Minibinder design against acylphosphatase-2

The target was acylphosphatase-2 from Theria.

Target sequence: MSTAQSLKSVDYEVFGRVQGVCFRMYTEDEARKIGVVGWVKNTSKGTVTGQVQGPEDKVNSMKSWLSKVGSPSSRIDRTNFSNEKTISKLEYSNFSIRY

Starting binder: DEELSEEERRLLRRMKRELERELRRIEREVVERGRREGLRGEEGRREAALEFDDRYERLMREAAKRLHRRRPRRYKKLFDELMRLMAEVYERIQ

In silico complex, binder last:
């Protein structure tokens, strides 16, 4: 018997050398590979921010990538996660880059 | 993680040169547009930096598509290496 996982939503902000390294492009690719939805954008203060939603185990995988891996040329100094909560349904149909 | 062939290295060097030329053109266009629109101070620099990075990422997306068409089984490895080469270019232009 399989148990359906709860859906989670989490906001994130990634600090470090994360602009100029195609971080958003790699984030989109990883999100689609893992199977989560949401969005990612650059901020004017030099960070990358966004939101991830999906089954809990997949959101946890994405959180790990956002804090420990990133794009090949990036240097992640730290990643802040906030507003983590259980949701009843996904709020996005895909994962997208916001410009 | 396989080593790159000499043919692949030549391809990446050629692509790097082409992309660097495009990126320098983008940089000039972003600066000129900012001047025309009167963008000044820290806010203007931040907006220019965001536009430059947006244009850079679009340029690199097209490069990835080109690698995929040319080397569909190798393109991820080749693109990762191209990104490493271009990161140095990006920092010099910035």
């Amino acid at each position: 018997m399989s148990t359906a996982q709860s859906l989670k939503s989490v906001d994130y902000e990634v600090f470090g050398r994360v602009q100029g390294v195609c971080f958003r492009m790699y984030t989109e690719d990883e999100a689609r590979k893992i199977g989560v939805v949401g969005w990612v954008k650059n901020t004017s203060k030099g960070t990358v921010t966004g939101q991830v939603q999906g089954p809990e185990d997949k959101v946890n995988s994405m959180k790990s990538w956002l804090s420990k891996v990133g794009s090949p040329s990036s240097r992640i100094d730290r990643t802040n996660f906030s507003n983590e909560k259980t949701i009843s349904k996904l709020e996005y149909s895909n994962f997208s880059i916001r410009y | 993680d396989e080593e790159l062939s000499e043919e692949e290295r030549r391809l990446l060097r050629r692509m790097k040169r082409e992309l660097e030329r495009e990126l320098r053109r983008i940089e000039r266009e972003v600066v000129e547009r900012g001047r025309r629109e009167g963008l000044r101070g820290e806010e203007g620099r931040r907006e220019a930096a965001l536009e430059f990075d947006d244009r850079y990422e679009r340029l690199m997306r097209e490069a990835a598509k080109r690698l995929h068409r040319r080397r569909p089984r190798r393109y991820k490895k080749l693109f990762d290496e191209l990104m490493r080469l271009m990161a140095e270019v990006y920092e010099r232009i910035q």

All structures and binding outcomes here were computed predictions, not measurements.

The first mutant combined R46→N and L50→Y in the binder's second helix. Predicted binding was far weaker than for the starting design, which remained the reference (the best design so far). R46 had rested against target S44, and L50 against target N42, T43 and S44. The mutant could not be placed on the target with confidence, so its contacts offered no explanation.

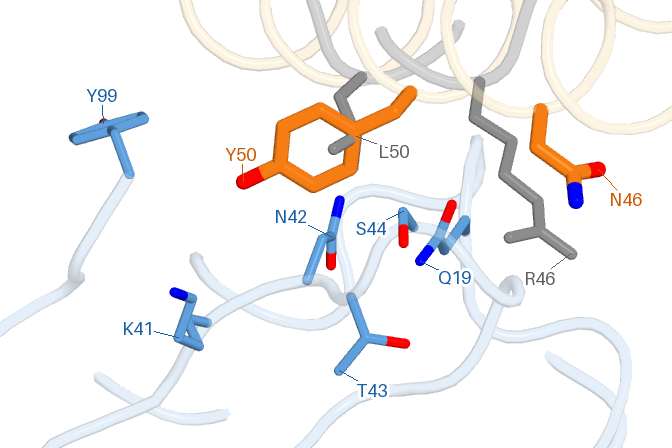
R46→N and L50→Y near target N42, T43 and S44, with old side chains gray, new ones orange and target residues blue. Each close-up shows one of several predicted models, with close polar atoms joined by dashes; the description keeps to bonds found in a majority of the models.

M83→V and A87→S, in the third helix, were predicted to boost binding, and this mutant became the reference. The smaller V83 kept methionine's contacts with target V21, C22 and Y26. A87 had only grazed target S73, whereas S87 hydrogen-bonded to target R17. The new hydroxyl or a better hydrophobic fit may have helped.

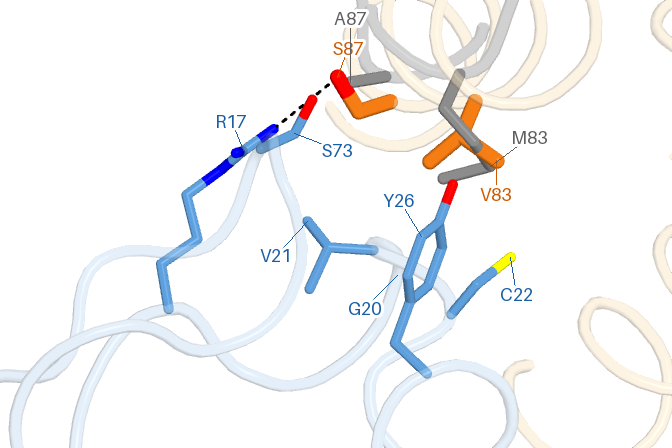
M83→V and A87→S with target R17, V21, C22 and Y26.

With Y56→L and D80→R, predicted binding was weaker, and the pair was dropped. Leucine lay against target G20, as tyrosine had. R80 kept the contact with target P72 but lost aspartate's hydrogen bond to target Y26. Either that loss or the removal of the aromatic ring at 56 could have been responsible.

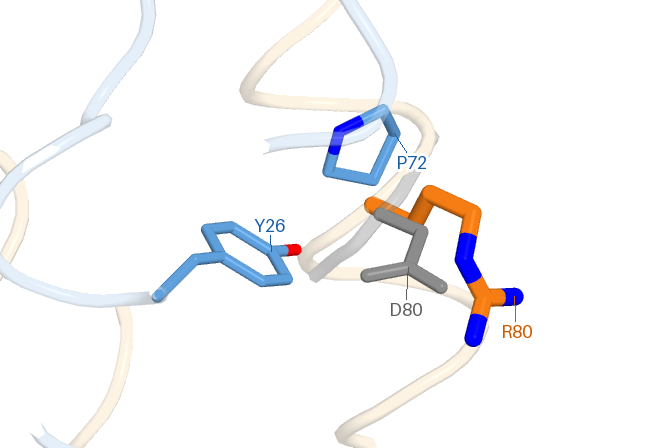
D80→R beside target Y26 and P72.

E57→K with R84→Q was predicted to diminish binding sharply and was rejected. E57 had formed a salt bridge with target R24 and a hydrogen bond to the backbone of target M25, while R84 had merely brushed target S73. No reliable pose emerged. Lysine would bring a positive charge toward R24 and cannot accept that hydrogen bond, making it the likelier cause.

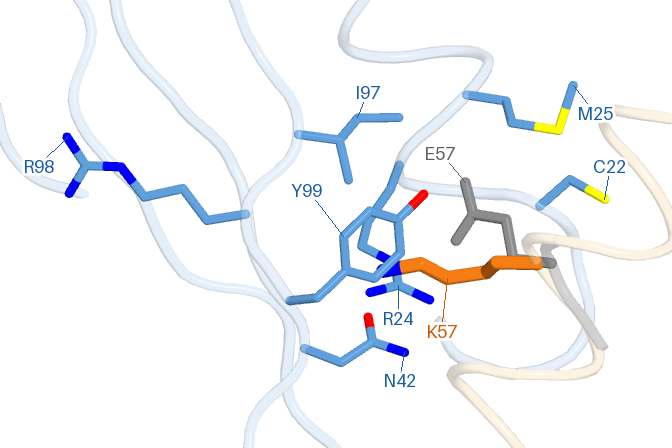
E57→K near target R24 and M25, with the mutant laid onto the earlier design's pose.

D54→E and V83→I gave much weaker predicted binding, so the reference stood. E54 still touched target Y99 but lost the salt bridge to target R24, and I83 kept valine's hydrophobic partners. Binder D53 also lost its hydrogen bond to the target G20 backbone, although binder Y56 gained one. The longer acid may have upset the polar network around R24, but the isoleucine could have contributed.

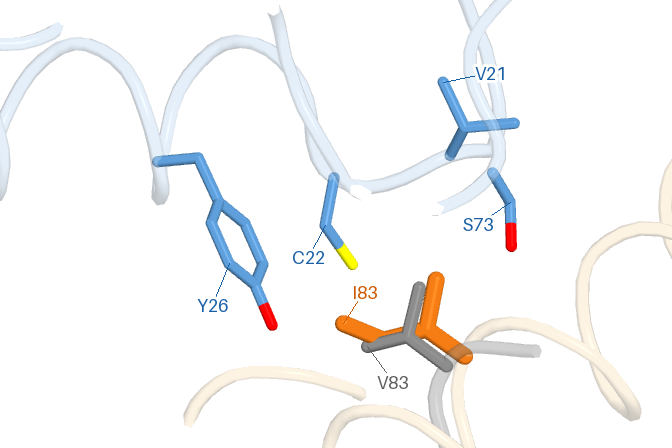
V83→I against target V21, C22 and Y26.

R46→Q together with R58→F left predicted binding about the same, and neither was kept. Glutamine took over arginine's contact with target S44. R58 had only lightly touched target Y99, and phenylalanine found no lasting partner. Neither positive charge appeared essential.

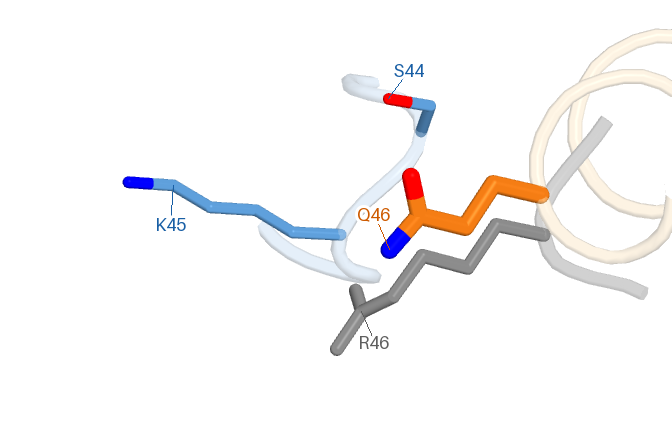
R46→Q beside target S44 and K45.

The mutant carrying H68→K and E91→R had stronger predicted binding and became the reference. Position 68, in the second helix, had no stable target contact either way. At 91, a salt bridge to target R17 gave way to two arginines side by side, which would normally repel. Binder R84 gained a contact with target P72, but the contacts did not readily explain the improvement.

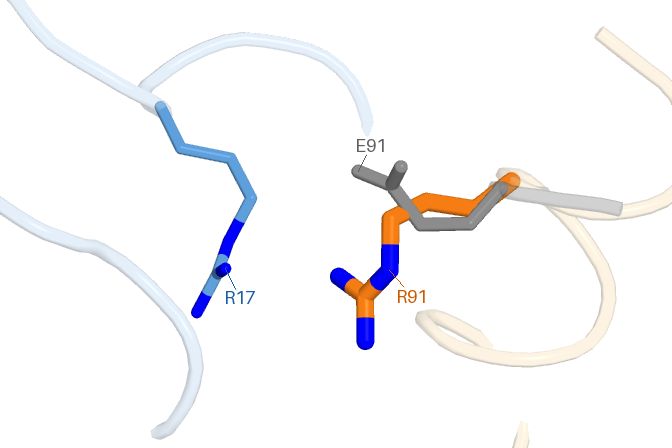
E91→R next to target R17.

F79→Y and R84→Q were predicted to diminish binding and were discarded. Y79 lay against target M25 and Y26 just as phenylalanine had, and Q84 kept the contact with target P72. An added hydroxyl on a largely hydrophobic patch, or the lost arginine, may have mattered, but the unchanged contacts did not say which.

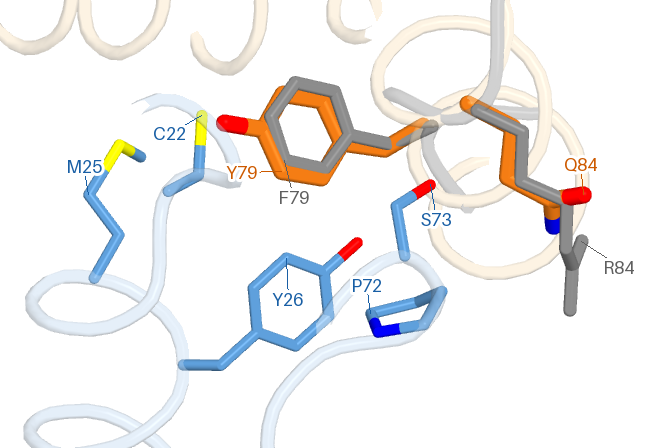
F79→Y and R84→Q with target M25, Y26 and P72.

L11→K, alone in the first helix, was predicted to boost binding and was carried into the reference. Neither side chain had a steady hold on the target, yet the modelled interface shifted. Binder V83 and M86 gained contacts with target V21 and G20, respectively, and binder R61 came near the like-charged target R32. Binder R46, L50 and Y56 loosened from target S44, N42 and G20. The effect was presumably indirect, perhaps through how the helices settled.

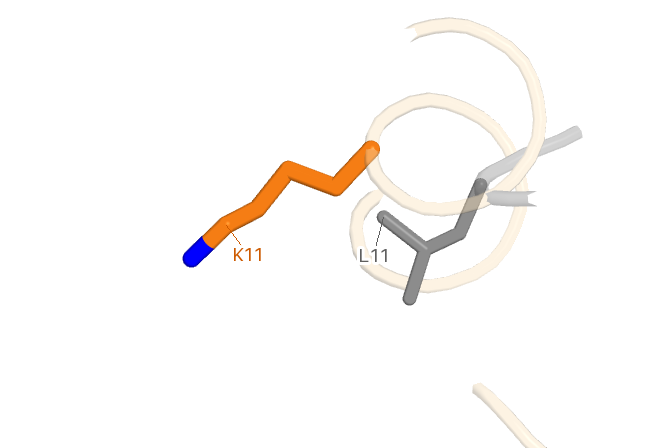
L11→K with the old binder laid onto the new pose and no target residue close enough to draw.

R46→W with A64→S made no real difference to predicted binding and was not retained. Where arginine had skimmed target S44, tryptophan packed against target S44 and G46 and hydrogen-bonded to the S44 backbone. Position 64 stayed clear of the target. Extra contact with this loop seemed to count for little.

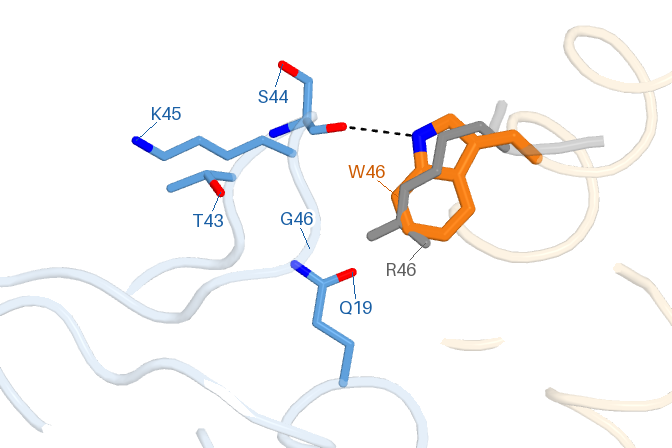
R46→W against target S44 and G46.

Y56→L and D80→R, applied to the updated reference, made predicted binding far weaker and were rejected. R80 touched target P72 as aspartate had, and L56 reached target G20, which Y56 no longer steadily did. However, binder D53 lost its salt bridge to target R24 and its hydrogen bonds to target G20 and N42. Losing that cluster plausibly outweighed new packing by binder L50 and F79. Tyrosine may have supported the arrangement without gripping the target itself.

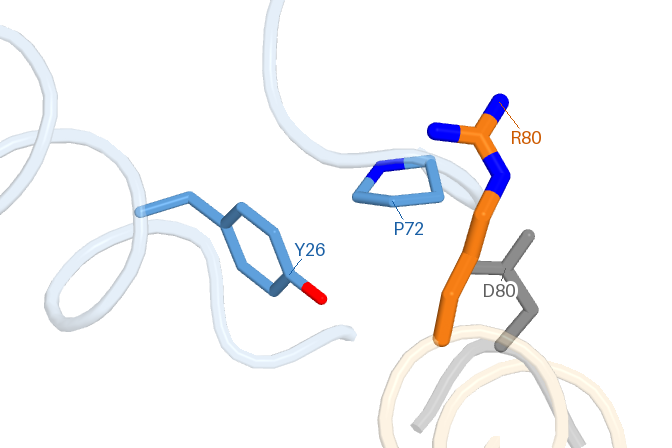
D80→R near target Y26 and P72.

Predicted binding was essentially unchanged by L50→Q and E57→Q, and the reference stayed. Position 50 remained loosely associated with the target around T43 and S44. Q57 gave up the salt bridge to target R24 but kept its packing, and hydrogen-bonded to the backbone of target R24 and M25 and to target Y99. This suggested that position 57 needed shape and hydrogen bonding more than negative charge, since an amide can accept hydrogen bonds where lysine cannot.

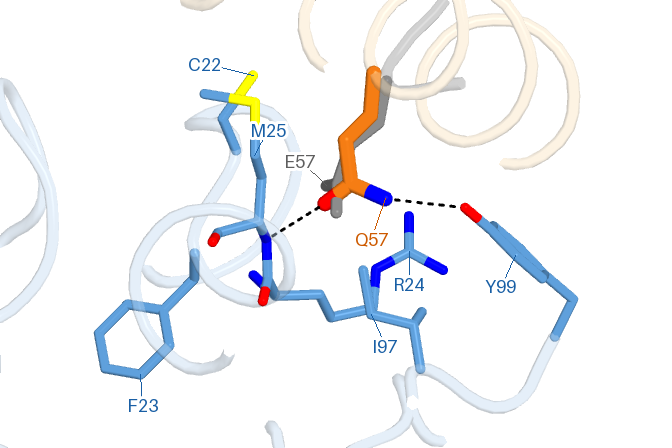
E57→Q among target C22, R24, M25 and Y99.

V30→I and A64→M also gave about the same predicted binding and were not adopted. Position 30, in the first helix, stayed off the interface. Methionine reached target M25 and Y26, which alanine had not, while binder S87 lost a backbone hydrogen bond with target G20. Any gain from the added packing may have been small or offset.

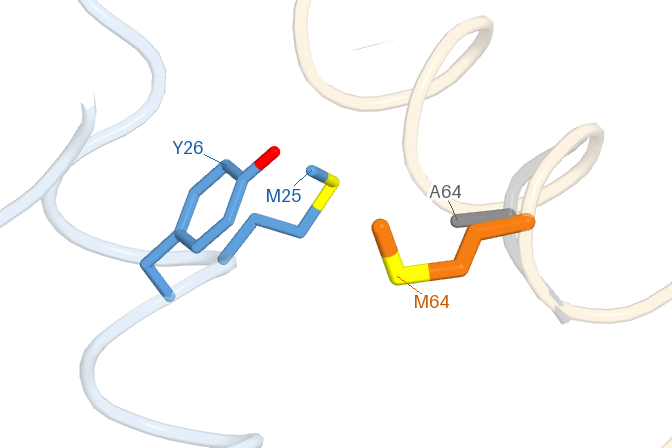
A64→M against target M25 and Y26.

D80→R paired with R92→A had no appreciable effect on predicted binding and was set aside. R80 kept the contact with target P72, binder V83 gained one there, and position 92 had no steady partner before or after. With Y56 in place, arginine at 80 appeared to be tolerated.

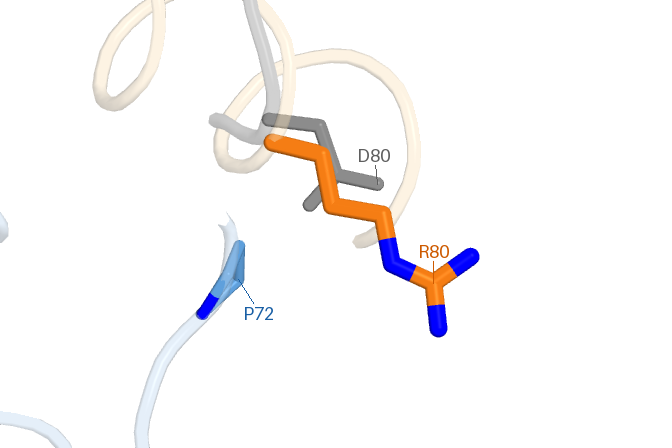
D80→R beside target P72.

A64→M with F79→L left predicted binding level with the reference, which was retained. M64 lay across target M25, Y26 and D29. F79 by now only grazed target M25 and Y26, and leucine grazed Y26 alone. The ring seemed dispensable here, although the methionine may have compensated for it.

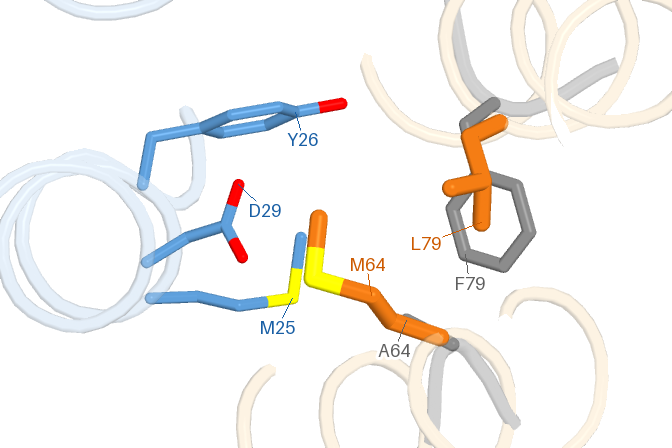
A64→M and F79→L with target M25, Y26 and D29.

For L50→F and R91→K, predicted binding was again little changed, and neither was kept. Phenylalanine packed on target T43 in place of leucine's faint contacts, so a ring could be accommodated at 50. K91 kept a positive charge near target R17, and binder S87 lost its backbone hydrogen bond with target G20.

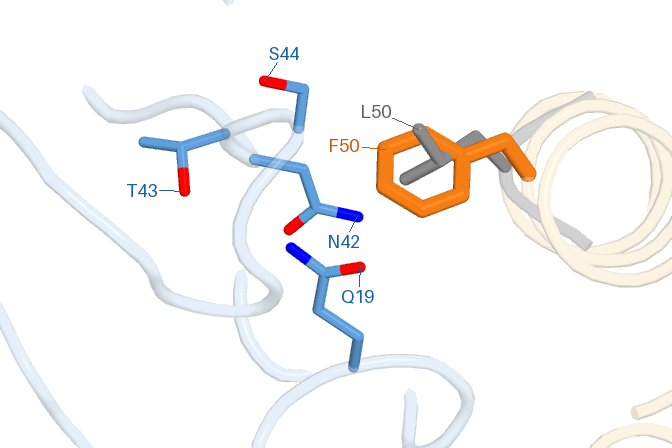
L50→F near target Q19, N42, T43 and S44.

R91→L by itself neither boosted nor diminished predicted binding, and R91 stayed. Leucine removed the like-charge pairing with target R17 and made no stable contact of its own. The earlier gain from H68→K and E91→R therefore probably did not depend on a positive charge at 91.

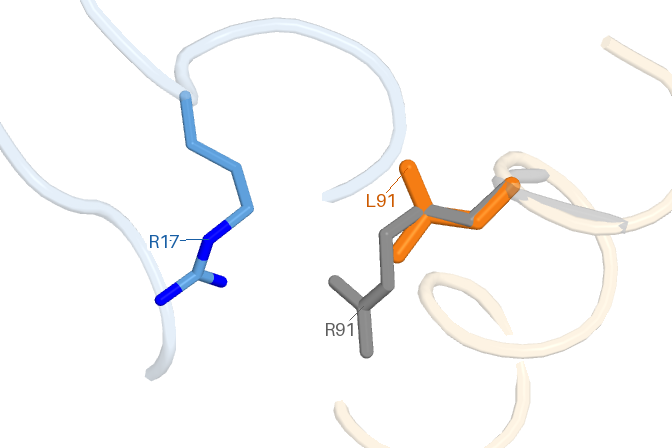
R91→L near target R17.

D80→R alone left predicted binding about the same and was not kept. Both side chains packed against target P72. This pointed to Y56→L as the main liability when the two were paired on this reference, although that substitution was never tested alone.

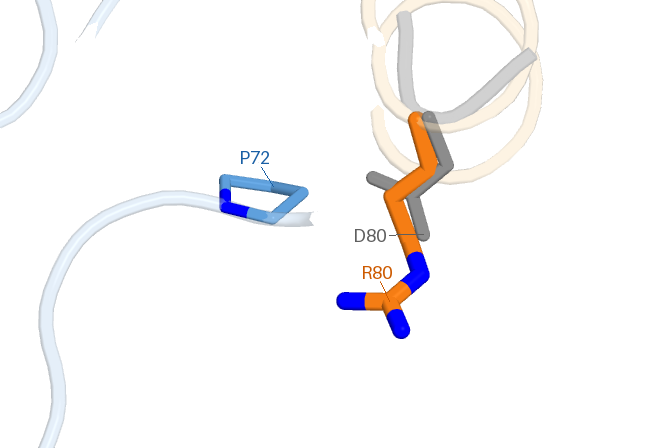
D80→R against target P72.

The best design carried L11→K, H68→K, M83→V, A87→S and E91→R. Its modelled interface was confident, and its predicted binding was far stronger than that of the starting design.

Final binder: DEELSEEERRKLRRMKRELERELRRIEREVVERGRREGLRGEEGRREAALEFDDRYERLMREAAKRLKRRRPRRYKKLFDELVRLMSEVYRRIQ

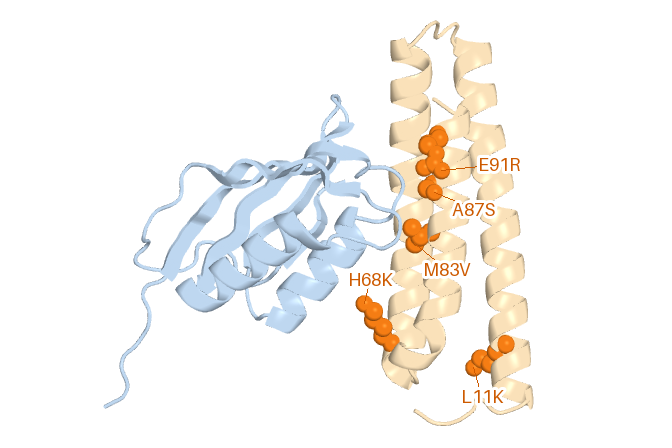
The final complex, with the target pale blue, the binder pale orange and side chains that differ from the start as orange spheres.

The predictions favored a binder that surrounded target R24 and the neighboring Q19 to C22 loop. In the second helix, D53, D54 and E57 formed salt bridges with R24, and D53 also hydrogen-bonded to target G20 and N42. Short acids were favored at 53 and 54, while 57 accepted glutamate or glutamine. Binder M60 covered target C22, R58 lay against target Y99, and R61 paired with target E28. In the third helix, the favored arrangement was a compact hydrophobic V83 on target V21 and C22, with M86, a small S87 and an aromatic Y90 along the same loop.

The predictions argued for keeping Y56 and the D53 contacts, and against lysine at 57, although that lysine was only tested with R84→Q. The pairs R46→N with L50→Y, D54→E with V83→I, and F79→Y with R84→Q were also disfavored, without either member being isolated. Binder positions 46, 50, 64, 80 and 91 otherwise tolerated varied side chains, and added contacts at 46 or 64 brought no predicted gain. Lysine was favored over leucine at 11, even though it lay away from the interface.